# Substitutions in a nanobody against a family I36 peptidase inhibitor

The surface covered by the binder spanned short helices, strands and connecting loops on an *Amycolatopsis* protein of peptidase inhibitor family I36. It presented a mixture of charged, polar and aromatic side chains. The binder was a nanobody (VHH) of 116 residues.

Target sequence: MFVMLLGTASLVAAPSTANADASCPYLRLCIWDGFNYNGAKEYLFECKLINIGEFGWSDRTKSFKNNQSPGTVATFFNWDGQKWVYLDRSVAPGFIPVVNFPIRTTDAIQVC

Starting nanobody sequence: QVQLVESGGGLVRTGGSLRLSCAASGSTLSIVSTKWYRQAPGLQREWIATIFSDGDTYYASSVEGRFTGSRENEETVYLYLNNLEPEDTAVYYCEVRIRGAKNSYWGQGTQVTVSS

The two are predicted to dock like this:
């Protein structure tokens, strides 16, 4: 009686390894959901209040680079259920590999 | 759809303790954070604690050292309220933020009453 030959195709699922792009182009504010510029990244460049929760980024910011023109201020806000609450600001250039609480709670950013 | 239920509130004497829970149910969940707020009659809602999915916790100065948050599992977070004072009397709310979701989710609240 033959033992059934198993056709083990070792399907190595490609791991999702798109987490190591630490670059941030000039005139951008870049945010990452990992520390030390790891994980998913978003680019912000419009000079307005951007609700990052609309892109699913609420409470996800773990590092950032404010690479806007020197002196440009990015301001971070949390939504407390009733209003925008100021958290902190970054004056360009500001490269922060490990954000402090409360920046981890950011829901919106006034990019400039 | 995500549904949140807070529970564990009640009447307790000054110096007493309670354990609140925030339980999320519904679709597959990827919770980023659970936040606790409270609102006493006639006052603005106050943030009191944040429990991140990676286990980091942060507290408002008004409760630090007395309140402790912990994640039991992917769906349930506890808030331990110790050394309660009458000023802690409020409705306690949890808010859950989910990865990729546009909006956060809020529970209905659980009443905590601290008597002298």
């Amino acid at each position: 009686m033959f033992v059934m030959l198993l056709g083990t195709a070792s399907l190595v699922a490609a791991p999702s390894t798109a987490n190591a792009d630490a670059s941030c182009p000039y005139l951008r504010l870049c945010i990452w959901d990992g520390f030390n510029y790891n994980g998913a990244k978003e680019y912000l460049f419009e000079c307005k209040l951007i609700n990052i929760g609309e892109f699913g980024w609420s409470d996800r910011t773990k590092s950032f680079k404010n690479n806007q023109s020197p002196g440009t201020v990015a301001t971070f806000f949390n939504w407390d259920g009733q209003k925008w609450v100021y958290l902190d600001r970054s004056v360009a250039p500001g490269f922060i590999p490990v954000v402090n609480f409360p920046i981890r709670t950011t829901d919106a950013i006034q990019v400039c | 759809q995500v549904q949140l239920v807070e529970s564990g509130g009640g009447l307790v004497r000054t110096g007493g303790s309670l354990r609140l829970s925030c339980a999320a149910s519904g679709s597959t969940l990827s919770i980023v954070s659970t936040k606790w707020y409270r609102q006493a009659p006639g006052l603005q809602r106050e943030w009191i604690a944040t429990i991140f999915s990676d286990g980091d916790t942060y507290y408002a100065s008004s409760v630090e050292g007395r309140f402790t948050g912990s994640r039991e599992n992917e769906e349930t977070v506890y808030l331990y309220l110790n050394n309660l004072e009458p000023e802690d009397t409020a409705v306690y709310y949890c808010e859950v933020r989910i990865r990729g979701a546009k909006n956060s989710y809020w529970g209905q609240g659980t009443q905590v009453t601290v008597s002298s």

All structures and effects on binding were computed, not measured, and reflect a structure prediction model's assessment of the interface. Each mutant was compared with the working design, the best sequence up to that point. Residues were numbered sequentially, not by an antibody scheme, and CDR1 to CDR3 denote the nanobody's variable loops.

## Phenylalanine 52 to leucine and tyrosine 58 to isoleucine

Two aromatic residues in CDR2 became aliphatic. Their original partners were unknown, because the starting design could not be placed reliably on the target. The modelled interaction got weaker. The mutant's placement was also uncertain, so no contact explained the loss.

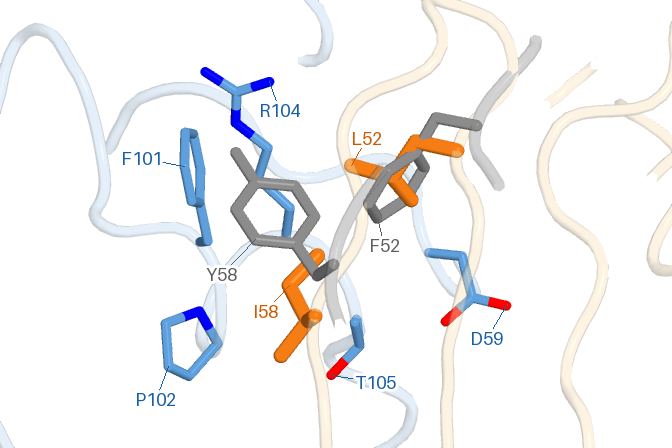
Phenylalanine 52 to leucine and tyrosine 58 to isoleucine, with old side chains gray, new ones orange, and target residues including Phe101 and Arg104 blue. Throughout, dashed lines are the polar contacts of just the one model drawn; only those that persist from model to model count as bonds in the text.

## Threonine 50 to aspartate and lysine 102 to arginine

This mutant added a negative charge to CDR2 and exchanged one basic residue for another in CDR3, at positions without established contacts. The result was a weaker predicted interaction, still with no dependable binding mode.

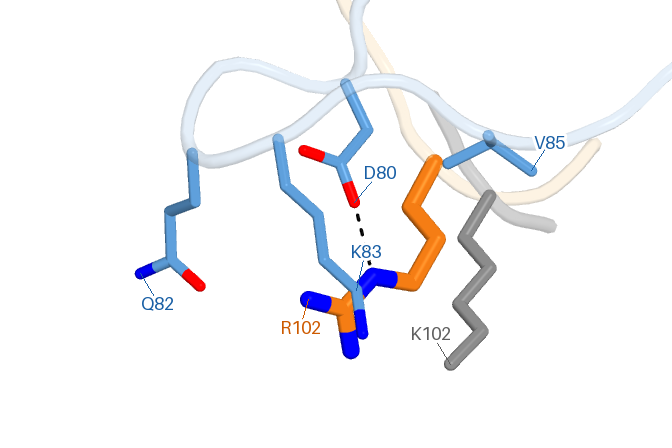
Lysine 102 to arginine near target Asp80, Gln82 and Lys83, with the old binder overlaid on the new pose.

## Valine 32 to threonine and phenylalanine 52 to isoleucine

CDR1 gained a hydroxyl group and CDR2 lost an aromatic ring, with neither original residue assigned a partner. The modelled interaction weakened, and the complex remained too uncertain to suggest why.

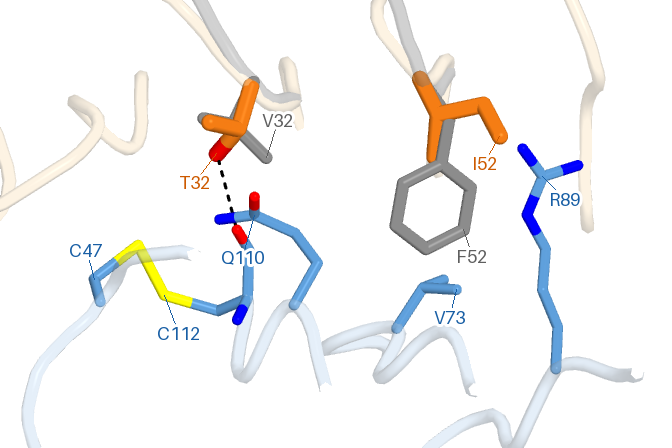
Valine 32 to threonine and phenylalanine 52 to isoleucine with target Val73, Arg89 and Gln110, the old binder overlaid on the new pose.

## Phenylalanine 52 to leucine and aspartate 54 to tyrosine

These substitutions moved an aromatic ring along CDR2 and removed a negative charge, again where contacts were unknown. Together they weakened the predicted interaction. No reliable orientation emerged to account for this.

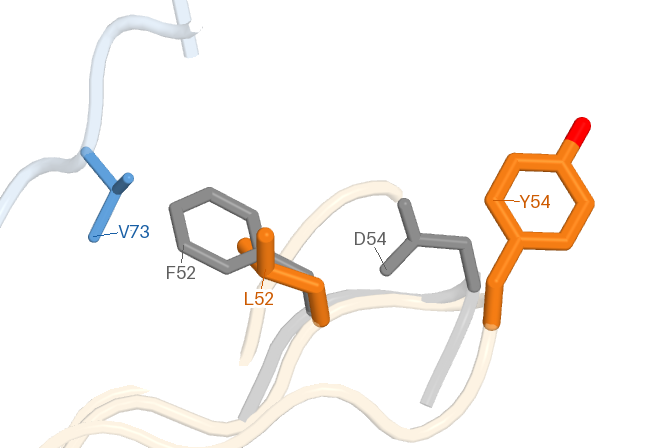
Phenylalanine 52 to leucine and aspartate 54 to tyrosine with target Val73, the old binder overlaid on the new pose.

## Lysine 102 to arginine

Lys102 in CDR3, still without a known partner, was now replaced alone. The modelled interaction was essentially unchanged, and the starting sequence remained the working design. Although the pose stayed unresolved, this suggested that binder Asp50 had been the harmful member of the earlier pair.

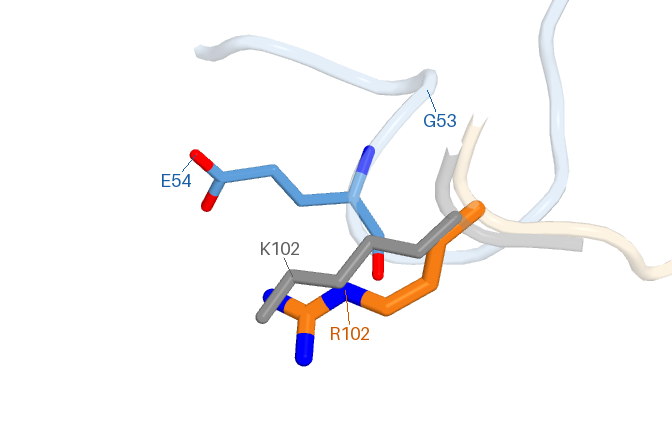
Lysine 102 to arginine beside target Gly53 and Glu54.

## Arginine 97 to lysine

Arg97 in CDR3, whose contacts were undefined, became a smaller residue of the same charge. The modelled interaction became much stronger, and this mutant became the working design.

The nanobody now adopted a credible pose, in which Lys97 lay against target Ser58 and Asp59 and formed salt bridges to target Asp59 and Asp107. Since the charge was conserved, geometry was the likely cause. Lysine's compact ammonium group may have fitted between the carboxylates more easily than arginine's broad guanidinium group, letting the surrounding surfaces meet.

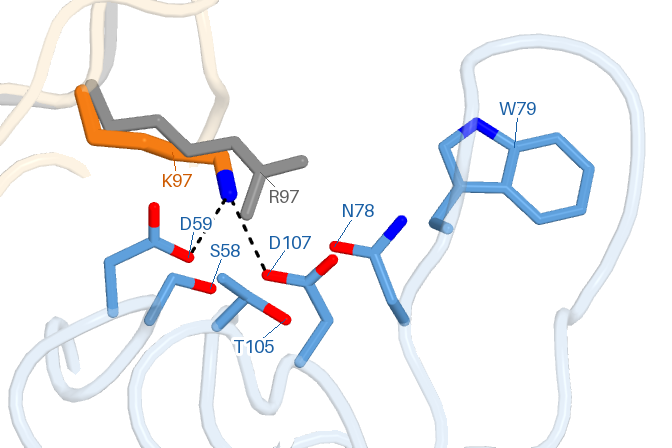
Arginine 97 to lysine among target residues including Ser58, Asp59 and Asp107.

## Tyrosine 58 to serine and glycine 100 to isoleucine

Tyr58 in CDR2 had rested against target Phe101, while Gly100 in CDR3 grazed target Gly56. Replacing both left the predicted interaction far weaker and the pose uncertain. Lost aromatic packing, new bulk in CDR3, or both could have been responsible.

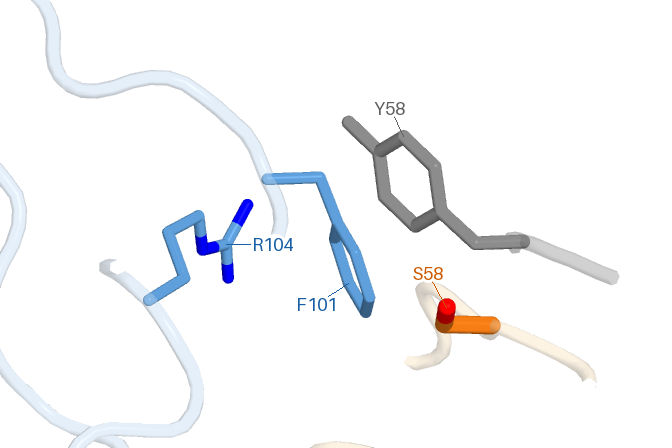
Tyrosine 58 to serine near target Phe101 and Arg104.

## Serine 33 to glycine and threonine 50 to isoleucine

In the working design, Ser33 of CDR1 touched and hydrogen-bonded to target Asp59, and Thr50 of CDR2 contacted target Phe101. The modelled interaction weakened sharply, with no trustworthy pose remaining. Glycine removed a hydrogen-bonding hydroxyl and isoleucine may have crowded the target's ring, but these effects were not separated.

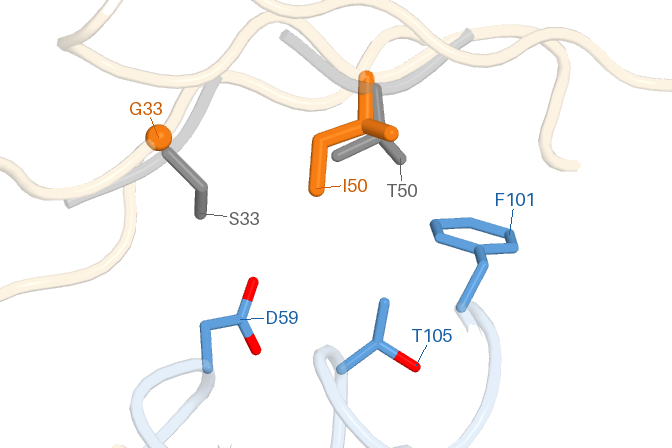
Serine 33 to glycine and threonine 50 to isoleucine, overlaid on the earlier pose with target Asp59, Phe101 and Thr105.

## Phenylalanine 52 to tyrosine and tyrosine 58 to lysine

Both CDR2 rings had packed against target Phe101, with Phe52 also reaching target Arg104. The mutant had a much weaker predicted interaction and could not be positioned with confidence. An added hydroxyl may have suited the nonpolar contact poorly, and lysine substituted a flexible, charged chain for a flat packing surface.

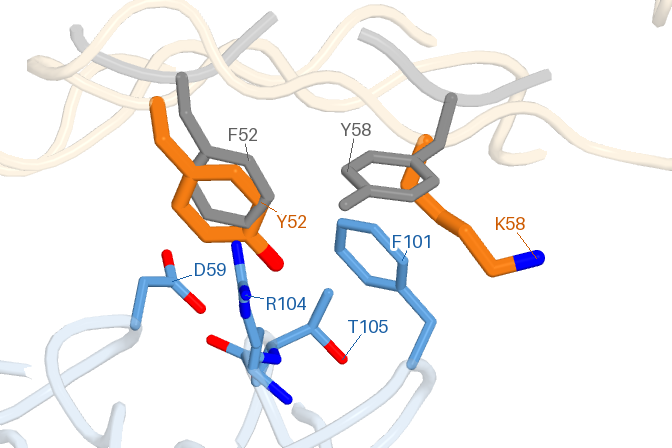
Phenylalanine 52 to tyrosine and tyrosine 58 to lysine around target Phe101 and Arg104.

## Aspartate 54 to glutamate and lysine 102 to asparagine

Asp54 in CDR2 had formed salt bridges with target Lys62 and Arg104, and Lys102 in CDR3 had leaned on target Glu54. The modelled interaction grew stronger, and both substitutions were carried forward.

The binder's new Glu54 kept the same salt bridges, while Asn102 made a backbone-to-backbone hydrogen bond with target Gly53. Glutamate's longer reach or a better-seated CDR3 might have helped, though this mutant could not distinguish them.

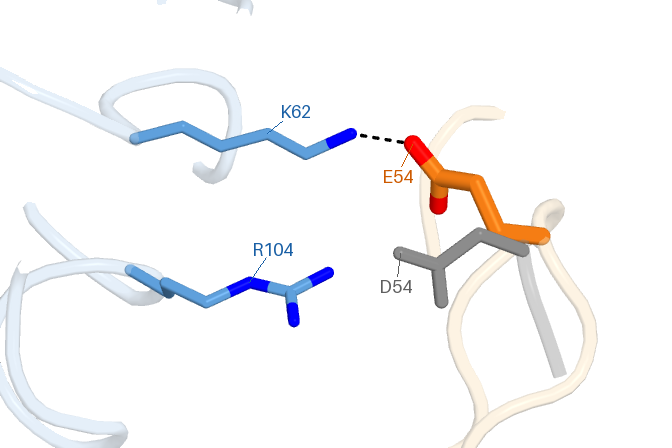
Aspartate 54 to glutamate beside target Lys62 and Arg104.

## Lysine 35 to glutamate

This substitution reversed the charge of a CDR1 residue that had formed a salt bridge with target Asp59, hydrogen-bonded to target Asn78 and touched target Thr105. A far weaker modelled interaction followed, with no settled pose. Glutamate probably turned attraction into repulsion at this acidic patch.

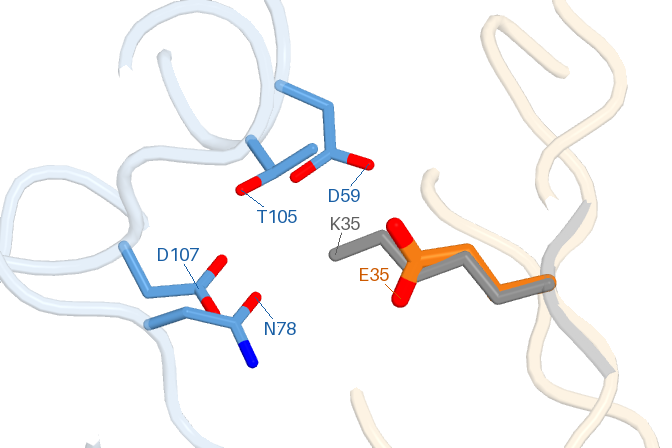
Lysine 35 to glutamate, overlaid on the earlier pose with target Asp59, Asn78, Thr105 and Asp107.

## Arginine 99 to phenylalanine

Arg99 in CDR3 had paired with target Asp33 while lying near the like charge of target Arg60. The predicted interaction stayed about the same, so arginine was retained. Phe99 packed against target Arg60, but binder Val32 lost its contact there. New packing and relief of repulsion apparently offset the lost salt bridge.

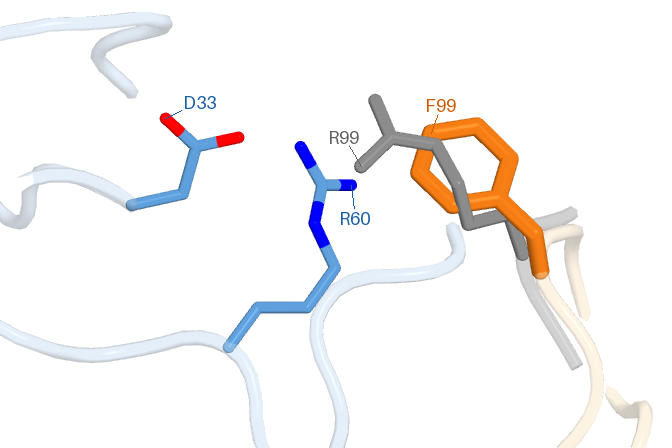
Arginine 99 to phenylalanine with target Asp33 and Arg60.

## Lysine 97 to arginine and asparagine 103 to arginine

Within CDR3, Lys97 had bridged target Asp59 and Asp107, and Asn103 had brushed target Gly53, Gly56 and Ser58. With arginine at both positions, the modelled interaction got much weaker.

Arg97 kept the salt bridges but lost lysine's packing against target Ser58, and Arg103 only grazed target Gly53. Binder Val32 also parted from target Arg60, and binder Tyr37 lost its hydrogen bond to target Asn78. One or both larger side chains may therefore have shifted the interface.

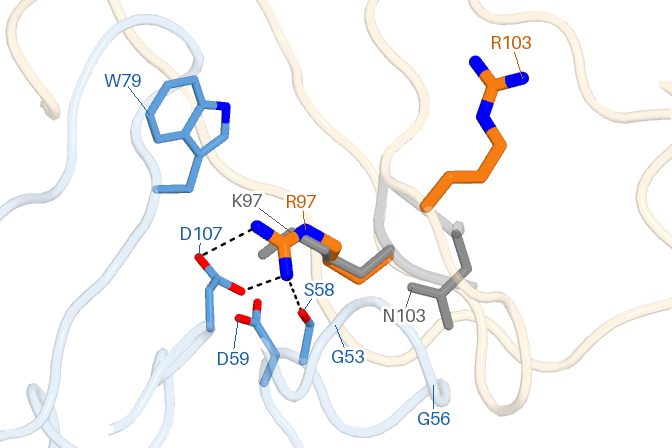
Lysine 97 to arginine and asparagine 103 to arginine near target Gly53, Ser58, Asp59 and Asp107.

## Phenylalanine 52 to methionine and tyrosine 58 to isoleucine

The CDR2 rings that met target Phe101 were exchanged for nonaromatic, hydrophobic side chains. This greatly weakened the predicted interaction and left the binding mode undefined. Hydrophobicity alone seemed insufficient to replace the pair of flat rings.

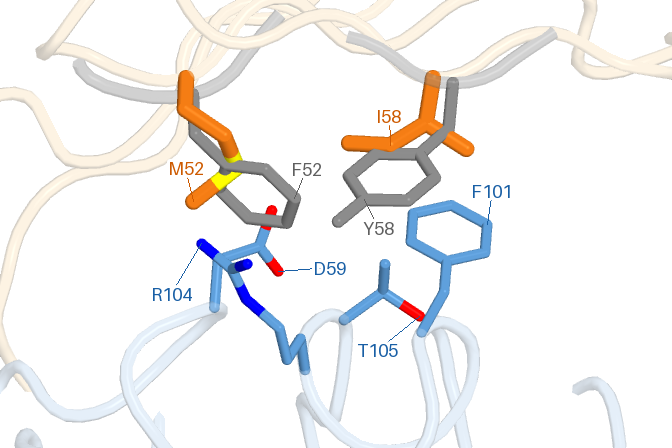
Phenylalanine 52 to methionine and tyrosine 58 to isoleucine, overlaid on the earlier pose near target Phe101 and Arg104.

## Tyrosine 58 to glycine

Here the only change was removal of the binder's Tyr58 side chain, which had lain against target Phe101. The modelled interaction was far weaker. Glycine scarcely reached that ring, binder Val32 lost contact with target Arg60, and binder Gln39 lost its hydrogen bond to target Gln82. The tyrosine thus appeared to steady the whole nanobody.

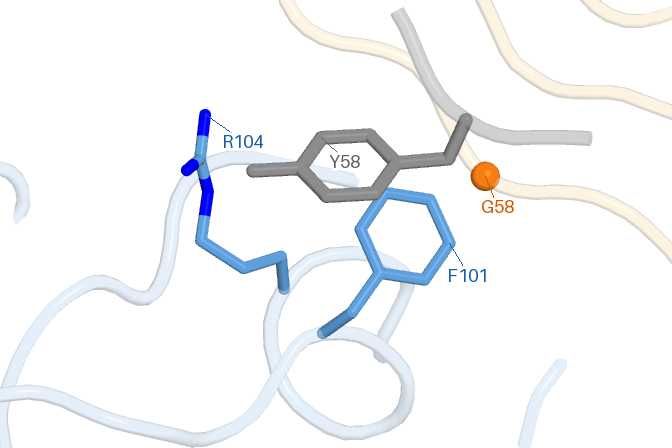
Tyrosine 58 to glycine near target Phe101 and Arg104.

## Asparagine 102 to serine

Asn102 in CDR3 had bonded through its backbone to target Gly53. Shortening it to serine weakened the modelled interaction. Ser102 lacked that bond and rested on target Glu54, as lysine once had. Asparagine may have favored the loop shape needed for the bond, which would suggest that it contributed to the earlier paired gain.

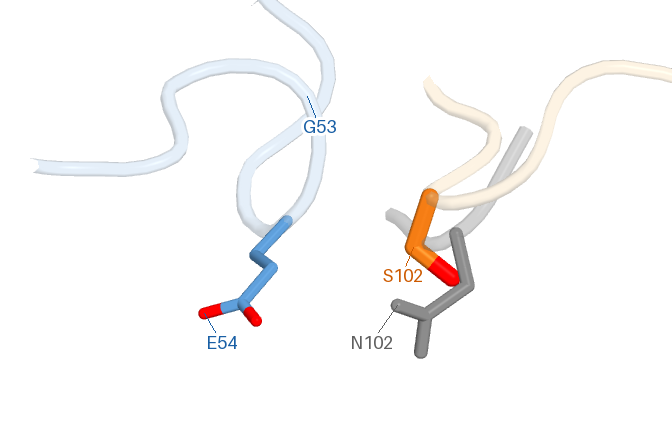
Asparagine 102 to serine beside target Gly53 and Glu54.

## Valine 32 to leucine and glycine 100 to alanine

Val32 in CDR1 had contacted target Asp59 and Arg60, whereas Gly100 in CDR3 only skimmed target Gly53 and Gly56. The predicted interaction strengthened, and both substitutions entered the working design.

Leu32 packed against target Arg60 alone, and Ala100 kept glycine's faint contacts. Nearby, binder Ala101 gained packing against target Phe55, while binder Ser33 lost packing against target Asp59. Alanine may have stiffened CDR3, or leucine may have fitted the arginine's hydrocarbon stem better, but neither was tested alone.

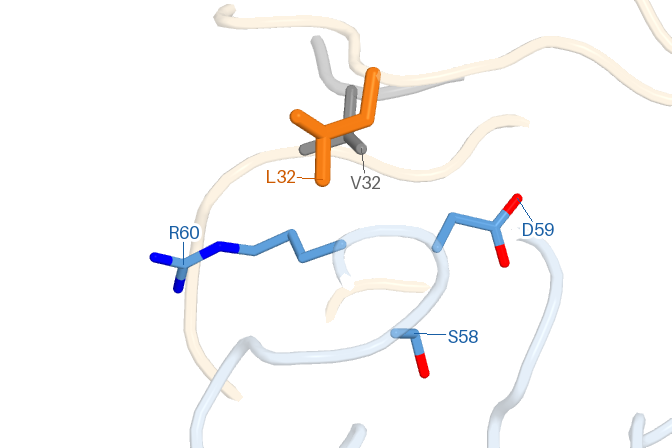
Valine 32 to leucine with target Ser58, Asp59 and Arg60.

## Leucine 29 to serine and asparagine 103 to lysine

Leu29 in CDR1 had no consistent target partner, while Asn103 in CDR3 now hydrogen-bonded to the backbone of target Ser58. The mutant's modelled interaction was weaker. Neither new residue held a steady contact, making the lost hydrogen bond a plausible cause, although an effect on CDR1 shape remained possible.

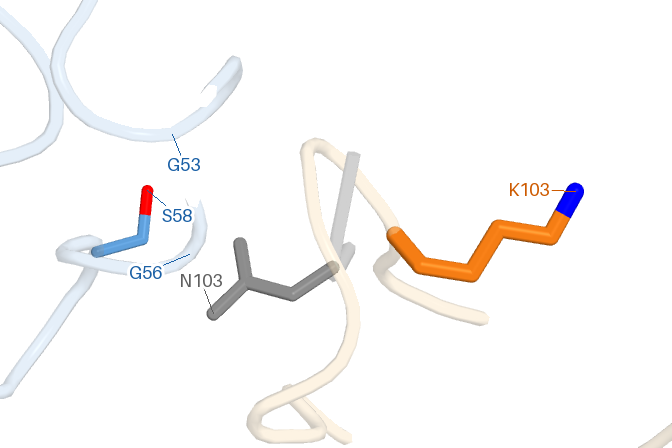
Asparagine 103 to lysine near target Gly53, Gly56 and Ser58.

## Tyrosine 58 to tryptophan and alanine 101 to isoleucine

Both substitutions enlarged residues facing aromatic rings: Tyr58 in CDR2 had met target Phe101, and Ala101 in CDR3 had met target Phe55. The predicted interaction became much weaker, and the pose was no longer reliable. Either site may have lacked room for the added bulk.

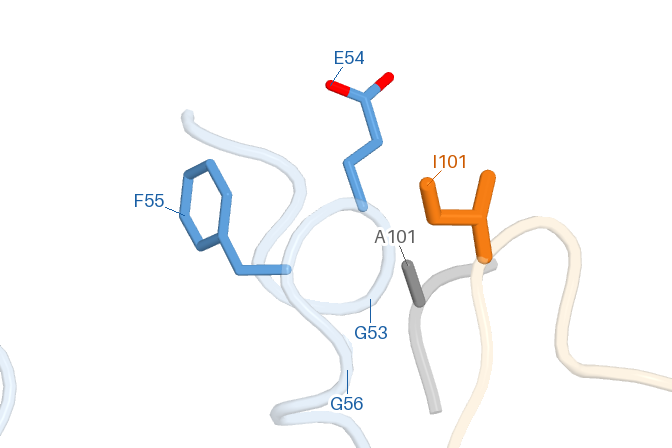
Alanine 101 to isoleucine beside target Gly53, Glu54, Phe55 and Gly56.

## The resulting design and the target's preferences

The best design combined valine 32 to leucine, aspartate 54 to glutamate, arginine 97 to lysine, glycine 100 to alanine and lysine 102 to asparagine. Its modelled interaction was far stronger than that of the starting nanobody, although the interface was predicted with only moderate confidence.

Final nanobody sequence: QVQLVESGGGLVRTGGSLRLSCAASGSTLSILSTKWYRQAPGLQREWIATIFSEGDTYYASSVEGRFTGSRENEETVYLYLNNLEPEDTAVYYCEVKIRAANNSYWGQGTQVTVSS

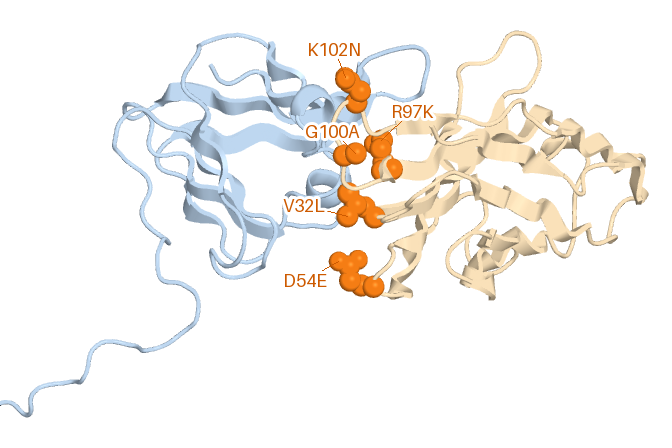
The final complex, with the target pale blue, the binder pale orange and side chains differing from the start as orange spheres.

The predictions favored matching charges of suitable size. Binder Lys35 and Lys97 met target Asp59, supported by the hydroxyl of binder Ser33, and Lys97 also reached target Asp107. Binder Glu54 and Asp56 paired with target Arg104, the glutamate also reaching target Lys62.

They also favored an aromatic enclosure for target Phe101, formed by binder Trp47, Phe52 and Tyr58 together with Thr50. In CDR3, the preferred arrangement placed a small Ala101 against target Phe55, with Asn102 and Asn103 hydrogen-bonding to the target's backbone. Binder Leu32 covered target Arg60, and position 99 tolerated either arginine or phenylalanine. Framework residues Tyr37, Gln39, Arg45 and Trp106 contacted the target between Asn78 and Gln82, but were never varied.

The predictions argued against a negative charge at binder position 35, arginine at 97, serine at 102 and removal of the Tyr58 side chain. Less certainly, because the evidence came from paired substitutions, they also disfavored replacing Phe52, enlarging Ala101 and placing long basic residues at position 103.